The target was FMN reductase (NADH) NtaB.

Target sequence: MPQTFDPQTDSSRFRAALGSFTTGVTIITTDSPEGPIGIVANSFASVSLDPPLVLWSPAKSSKRFAHFAGARRFAIHVMAADQRDICTAILGSKTAIRNVPTHLSHCGMPIIAGALATFECNLETSHDAGDHLIIIGRVTKAHHTQGQPLTFHGGQYGTFAAQHPSFE

Starting binder sequence: QSIEDFEAYDFEGMSPDELIDAVAKVQQFYRENFDDFSERLSKVFKRLAKELEKKGLDADDVFEFFGFRYEDYRNQ

Computed backbone of the complex, before any changes:
Amino acid sequence: MPQTFDPQTDSSRFRAALGSFTTGVTIITTDSPEGPIGIVANSFASVSLDPPLVLWSPAKSSKRFAHFAGARRFAIHVMAADQRDICTAILGSKTAIRNVPTHLSHCGMPIIAGALATFECNLETSHDAGDHLIIIGRVTKAHHTQGQPLTFHGGQYGTFAAQHPSFE
Amino acid sequence: QSIEDFEAYDFEGMSPDELIDAVAKVQQFYRENFDDFSERLSKVFKRLAKELEKKGLDADDVFEFFGFRYEDYRNQ
Repeated sequence: MPQTFDPQTDSSRFRAALGSFTTGVTIITTDSPEGPIGIVANSFASVSLDPPLVLWSPAKSSKRFAHFAGARRFAIHVMAADQRDICTAILGSKTAIRNVPTHLSHCGMPIIAGALATFECNLETSHDAGDHLIIIGRVTKAHHTQGQPLTFHGGQYGTFAAQHPSFE
Repeated sequence: QSIEDFEAYDFEGMSPDELIDAVAKVQQFYRENFDDFSERLSKVFKRLAKELEKKGLDADDVFEFFGFRYEDYRNQ
């Protein structure tokens, strides 16, 4: 197979190449007039420590896009390895979050129990980026605990195994 | 896993979680084989998408997360 390709004419190969970059798995939650909603994403990245900023990028084609594009508040959860079933359920349905153990934040946002990290955000800004929106959140409260992360690589869920150093 | 196995799956009898896992498995097979079975895989993806929507699931979000848009194969 050729190693070089045009990403505009071979979008499937472009997506496969993007999948070589291993990520964690996040669930973003917000409230809505219909009740809590969630969305699964692997586009999370840190942005800044001062101020504390993070980002994620929903696809404009998602049926859930409108709920998040205008959301003034949202929570980002870094999912644990043993939470794969929660991720699968929410991936299939925005309302599956309503069957997941949660508590409400001070501002009434649904917070998923057992996540490795939770970032409660106010919307800082957003940027139009082709078929996605880049959403930057200002983190107002964070929670962190130890555990094994749920990872994503090449379209597959995985776990993390640290490599032993071979030097010193 | 073979293309014949995917063609024989009873998607209608699967639970929602099993269907979503099936998308992931077929997508990985596609990634490993690219164009070798494109027409046959497109038919499998169409069956998956139809069953996901029949069960009230967000087929676009599922396919997008696992690395492809089923629209890319809808017309094959």

All structures and binding effects described here were computed rather than measured.

## Design 1

A24G+F66Y gave a better predicted binder than the starting sequence. In binder helix 4, F66 had rested against target L91 and F152, whereas Y66 lay against F152 and G155. In helix 2, G24 gave up alanine's faint contact with G155, possibly making room for the tyrosine hydroxyl. Binder D60 also gained a salt bridge and hydrogen bond to target K63. The mutations were not tested separately, and both entered the baseline.

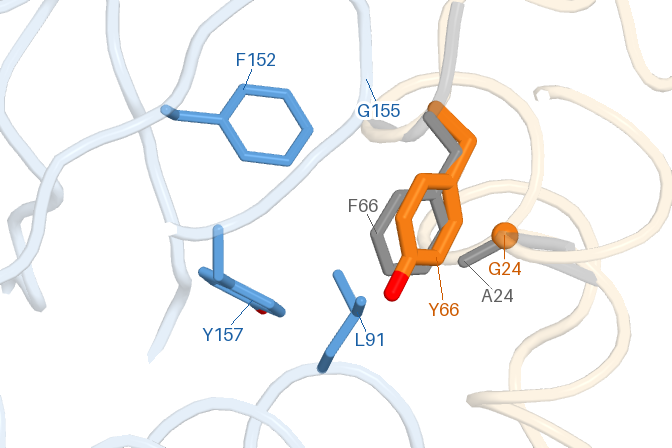
F66Y and A24G near target L91, F152, G155 and Y157, with old side chains gray, new ones orange and target residues blue. Throughout, dashed lines are the polar contacts of just the one model drawn; a bond that most other predictions lack is treated as absent in the text.

## Design 2

E53D+D58E was predicted to be tolerated, and the baseline stayed unchanged. The shorter D53 in helix 3 lost its salt bridge to target K63, as did binder D60. Loop residue E58 kept aspartate's salt bridge to target R64 and backbone hydrogen bond to G92, while adding contacts along G92–K94. These gains and losses may have offset each other.

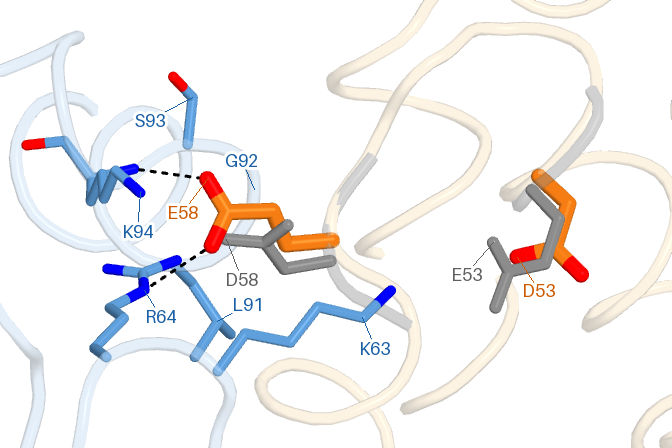
D58E and E53D beside target K63, R64 and L91–K94.

## Design 3

With R31G+F34V+F65L, predicted binding was far weaker, and the binder could not be placed reliably. Binder R31 had hydrogen-bonded to the target's G154 backbone, and F34 had leaned on R13. F65, in helix 4, had occupied a largely hydrophobic pocket formed by target V40, N42, L91, F152 and Y157. Leucine might fill this poorly, but any of the mutations could have contributed.

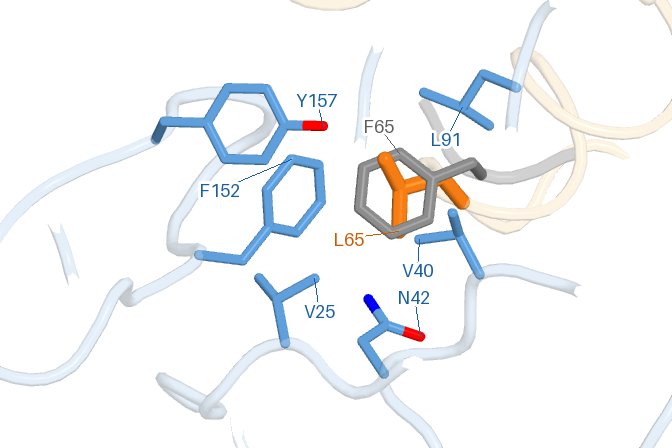
F65L among target V25, V40, N42, L91, F152 and Y157.

## Design 4

D17E+E53K+F65S was strongly disfavored by the calculation, which found no dependable binding mode. Binder D17 had contacted target T88, and E53K put a positive charge where glutamate had paired with target K63. Small, polar serine was also a poor chemical match for the F65 pocket, a plausible major cause.

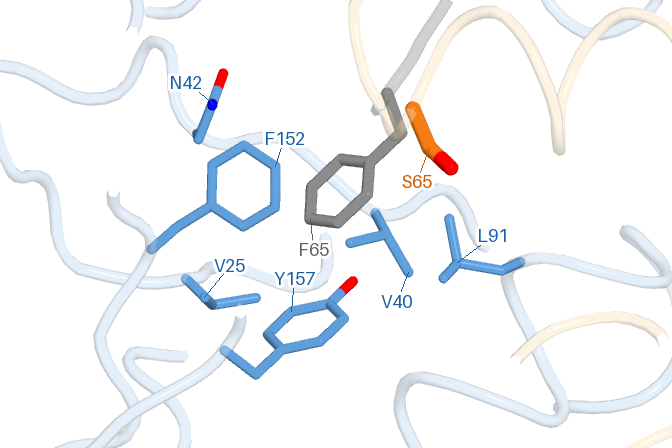
F65S surrounded by target V25, V40, N42, L91, F152 and Y157.

## Design 5

Computed binding went down with Q28D+E71S. In helix 2, D28 retained glutamine's hydrogen bond and packing with target Q156, and loop position 71 had no persistent contact in either form. Binder D60 lost its hydrogen bond to the target's K63 backbone, but the direct contacts of the mutated residues did not explain the decline.

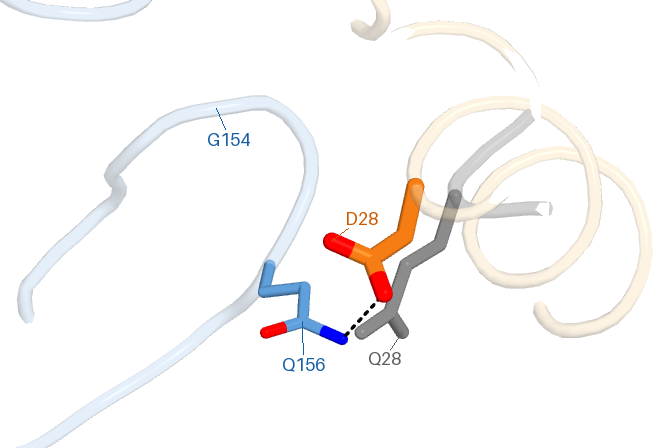
Q28D next to target G154 and Q156.

## Design 6

D60N+D61I was predicted to be severely damaging and left the binder's position uncertain. Both helix 4 aspartates had faced a basic target loop: D60 paired with K63, while D61 bridged to R64 and hydrogen-bonded to S62. The mutations removed both charges, and isoleucine has no side-chain hydrogen-bonding group, which probably suited this polar patch badly.

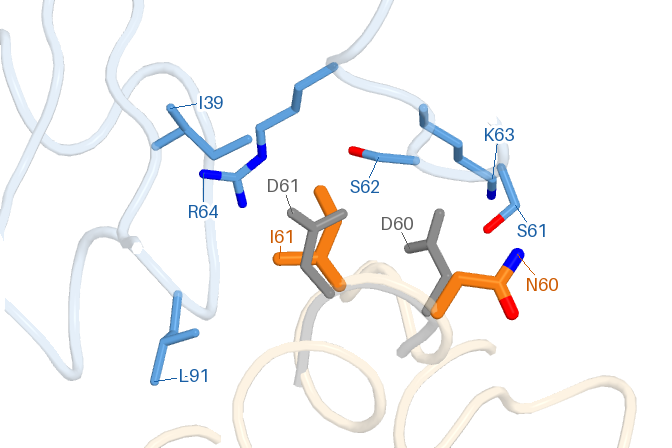
D61I and D60N near target I39, S61–R64 and L91.

## Design 7

D60E+F65A produced a much poorer predicted binder. E60 shifted from target K63 to S61 and S62, giving up the salt bridge. A65 still touched target L91 and made a backbone hydrogen bond to Y157, but lacked the ring's packing against V40, N42, F152 and Y157. An underfilled pocket was the likelier cause, consistent with the earlier F65 replacements.

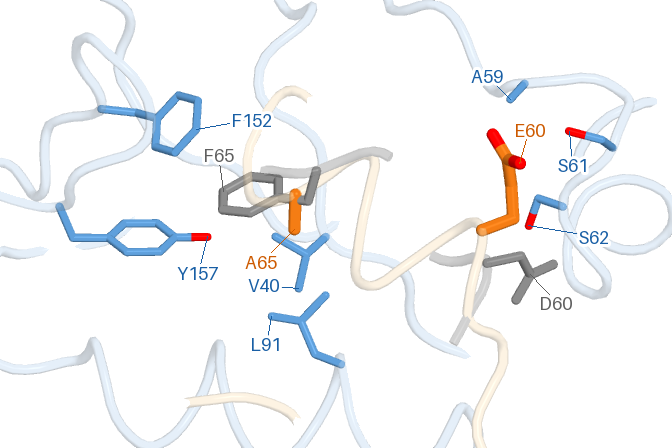
F65A and D60E with target V40, A59, S61, S62, L91, F152 and Y157.

## Design 8

Predicted binding was much weaker for I20A+Q27E+Q28N, all in helix 2. A20 only grazed target T88, against which isoleucine had packed, and binder D17 moved from T88 to A89. E27, like glutamine, scarcely reached target G154 and G155, while N28 touched Q156 without the former hydrogen bond. The shorter side chains at 20 and 28 may together have loosened this helix.

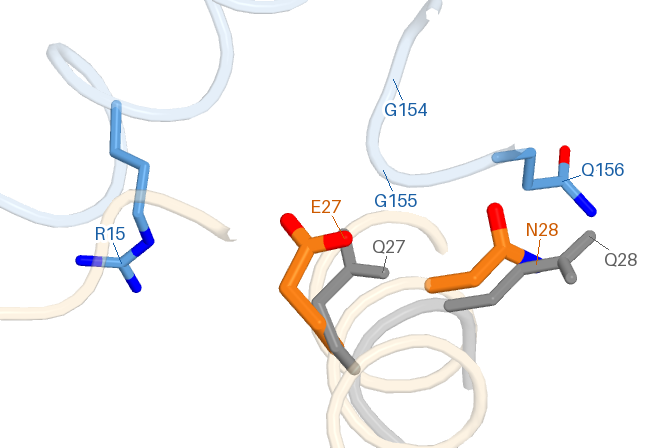
Q28N and Q27E near target R15, G154, G155 and Q156.

## Design 9

F34P+D35G left computed binding essentially unchanged and was not carried forward. These binder loop residues lost their interactions with target R13, packing for F34 and a salt bridge for D35. That edge of the interface therefore appeared to contribute little.

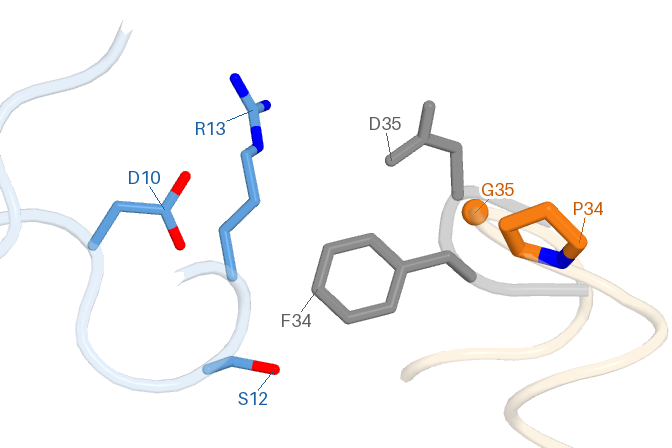
F34P and D35G beside target D10, S12 and R13.

## Design 10

The calculation strongly disfavored F65L+F68M and yielded no trustworthy arrangement of the complex. Binder loop residue F68 had only brushed target R15, whereas F65 had been seated in the hydrophobic pocket. A second large decline involving L65 suggested that hydrophobicity alone could not replace the broad, flat ring.

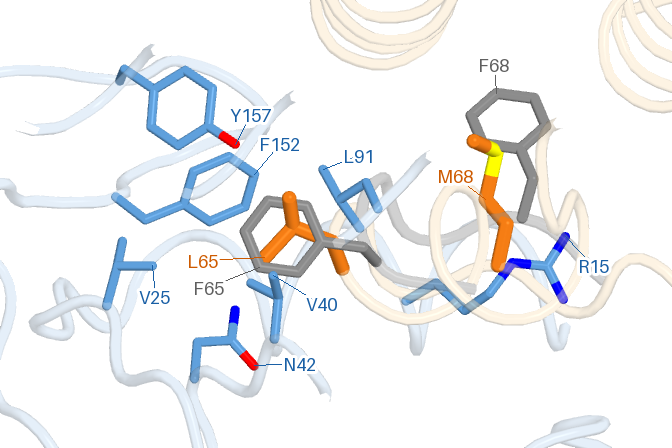
F65L and F68M with target R15, V25, V40, N42, L91, F152 and Y157.

## Design 11

F34K+D58V+D60N was predicted to be neutral, so the baseline stood. K34 left target R13 for a marginal contact with S12. V58 lost the R64 salt bridge but kept the backbone hydrogen bond to target G92, and N60 exchanged K63 for the S61 backbone. The charges at binder positions 58 and 60 thus seemed dispensable, pointing to D61I as the more likely liability in design 6.

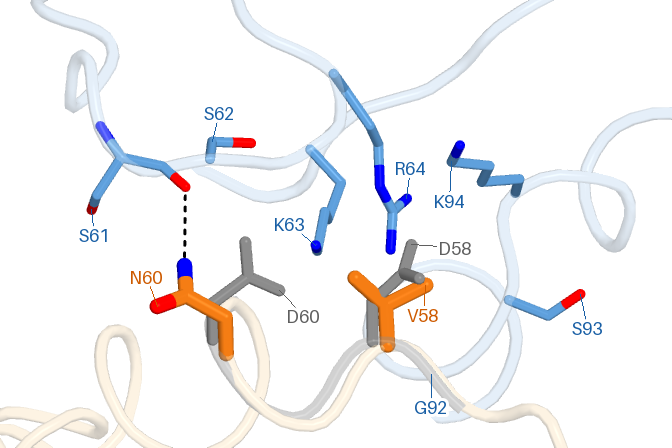
D58V and D60N along target S61–R64 and G92–K94.

## Design 12

Computed binding fell sharply with D58Y+Y66M+E71Y, and no reliable placement emerged. Binder position 71 had lacked a lasting target contact. Y66M removed the ring that lay against target F152 and G155, while tyrosine at 58 may have been too bulky beside R64 and G92. These effects could not be separated.

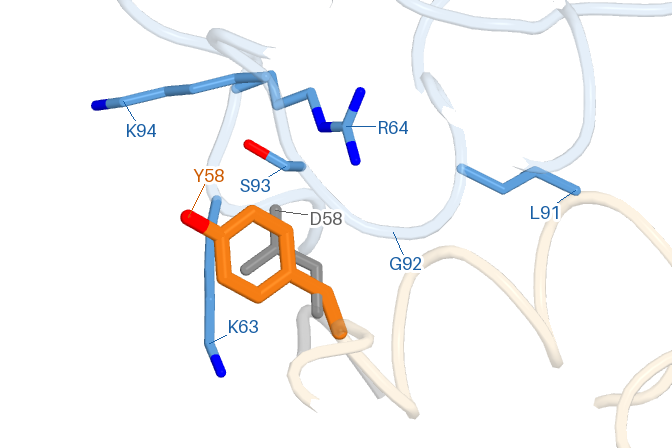
D58Y between target K63–R64 and L91–K94.

## Design 13

G67A+R69E, in the loop after helix 4, gave a poorer predicted binder. A67 remained at the fringe of target R15, while E69 formed a salt bridge with R15, which arginine had only skimmed. This complementary pairing did not account for the outcome. Losing glycine's backbone freedom may have strained the loop, and binder D60 also lost its hydrogen bond to target K63.

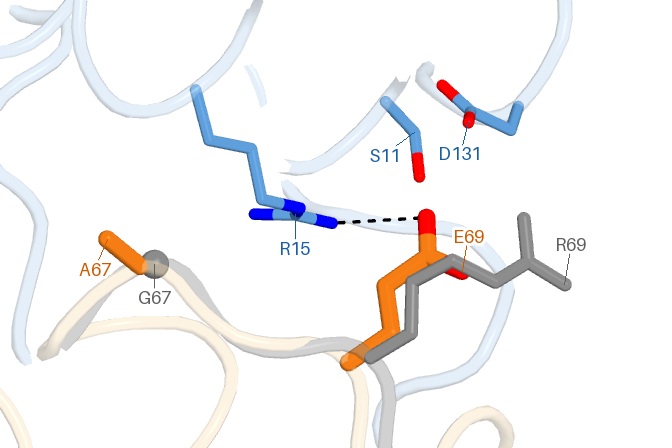
R69E and G67A near target S11, R15 and D131.

## Design 14

D58L+F65M was predicted to be highly damaging. L58 gave up the R64 salt bridge but kept the G92 backbone bond and spread across target K63, R64 and G92–K94. M65 reached target V40, L91, F152 and Y157, but not N42. Since valine had been tolerated at 58, the more probable cause was that flexible methionine filled the pocket less snugly than phenylalanine.

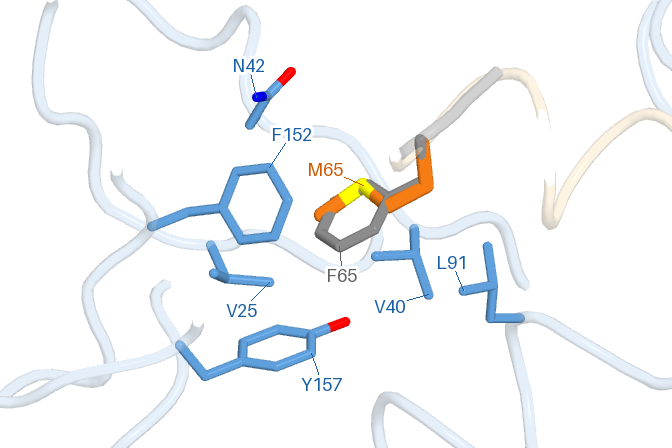
F65M amid target V25, V40, N42, L91, F152 and Y157.

## Design 15

Predicted binding was stronger with Q28H+D60Y. H28 preserved the hydrogen bond and packing with target Q156, and neighboring binder Q27 gained a hydrogen bond to the target's G154 backbone. Y60 abandoned K63 and lay against target A59, S61 and S62, where a broad ring may have offered more than an exposed salt bridge. Neither mutation was isolated, and both joined the baseline.

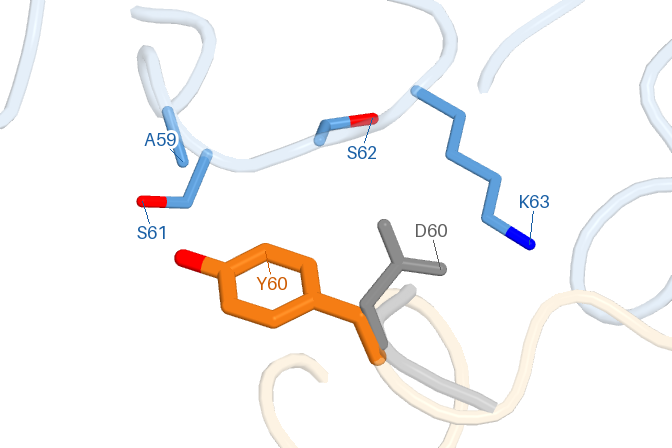
D60Y alongside target A59, S61, S62 and K63.

## Design 16

H28T+D61W made a far poorer predicted binder. T28 still hydrogen-bonded to target Q156 but no longer packed against it. W61 contacted target I39, V40 and L91 and hydrogen-bonded to the V40 backbone, at the cost of aspartate's bonds to S62 and R64. As with design 6, the result suggested that a hydrophobic side chain could not replace those polar interactions, although T28 may have contributed.

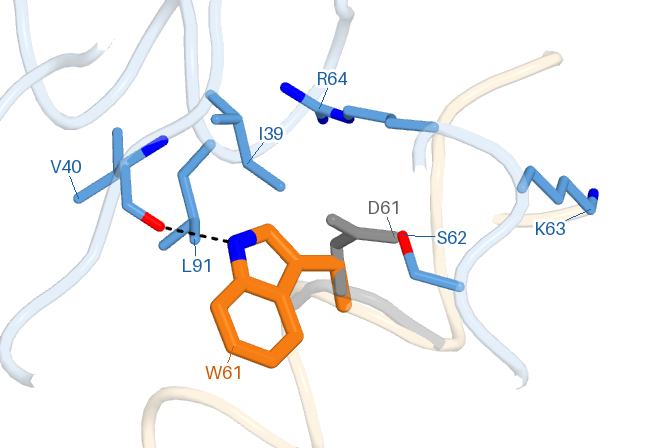
D61W near target I39, V40, S62–R64 and L91.

## Design 17

G13A+F37Y+F68L was favored by the calculation and became the baseline. Binder loop positions 13 and 37 had no sustained target contact before or after, and L68 grazed target R15 as phenylalanine had. Binder D61 regained packing against target R64, while Q27 lost its bond to G154. The contacts offered no clear explanation, leaving an effect on the binder's own conformation as a possibility.

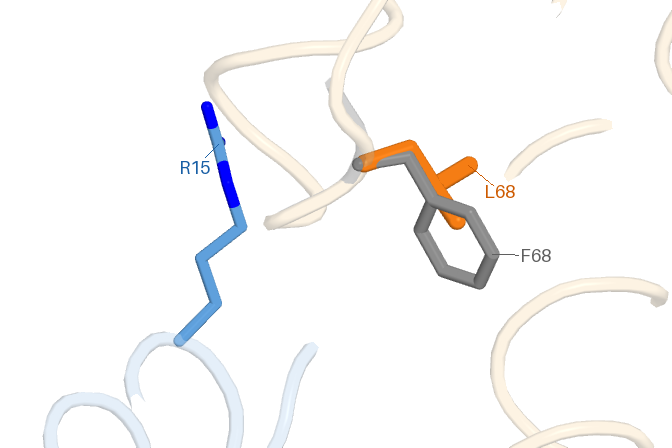
F68L beside target R15.

## Final design and target preferences

Design 17 was the best overall and a far better predicted binder than the starting sequence, with a confidently modelled interface. It carried G13A+A24G+Q28H+F37Y+D60Y+F66Y+F68L.

Final binder sequence: QSIEDFEAYDFEAMSPDELIDAVGKVQHFYRENFDDYSERLSKVFKRLAKELEKKGLDAYDVFEFYGLRYEDYRNQ

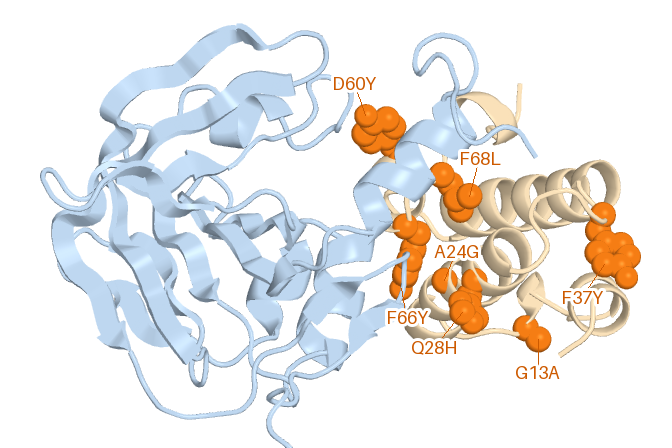
The final complex, with the target pale blue, the binder pale orange and side chains that differ from the start as orange spheres.

The predictions favored an interface centered on binder helix 4, although mutations were always combined, so individual roles remained inferences. Position 65 called for phenylalanine in the pocket of target V40, N42, L91, F152 and Y157. Position 61 favored aspartate against S62 and R64. Tyrosine was accommodated at 66, against F152 and G155, and at 60, against A59, S61 and S62.

In binder helix 2, the favored designs kept isoleucine at 20 against target T88, and glutamine or histidine at 28 to both contact and hydrogen-bond with Q156. Binder position 58 held its backbone bond to target G92 with several side chains, and positions 34 and 35 were permissive. The salt bridges from binder D21 to target R84 and from E64 to R15 persisted but were never tested.

The calculations argued most consistently against replacing binder F65 with leucine, methionine, alanine or serine, making position 61 hydrophobic, or shortening the side chain at 28. Designs that replaced Y66 with methionine or altered G67 and R69 were also disfavored, the latter despite a new salt bridge.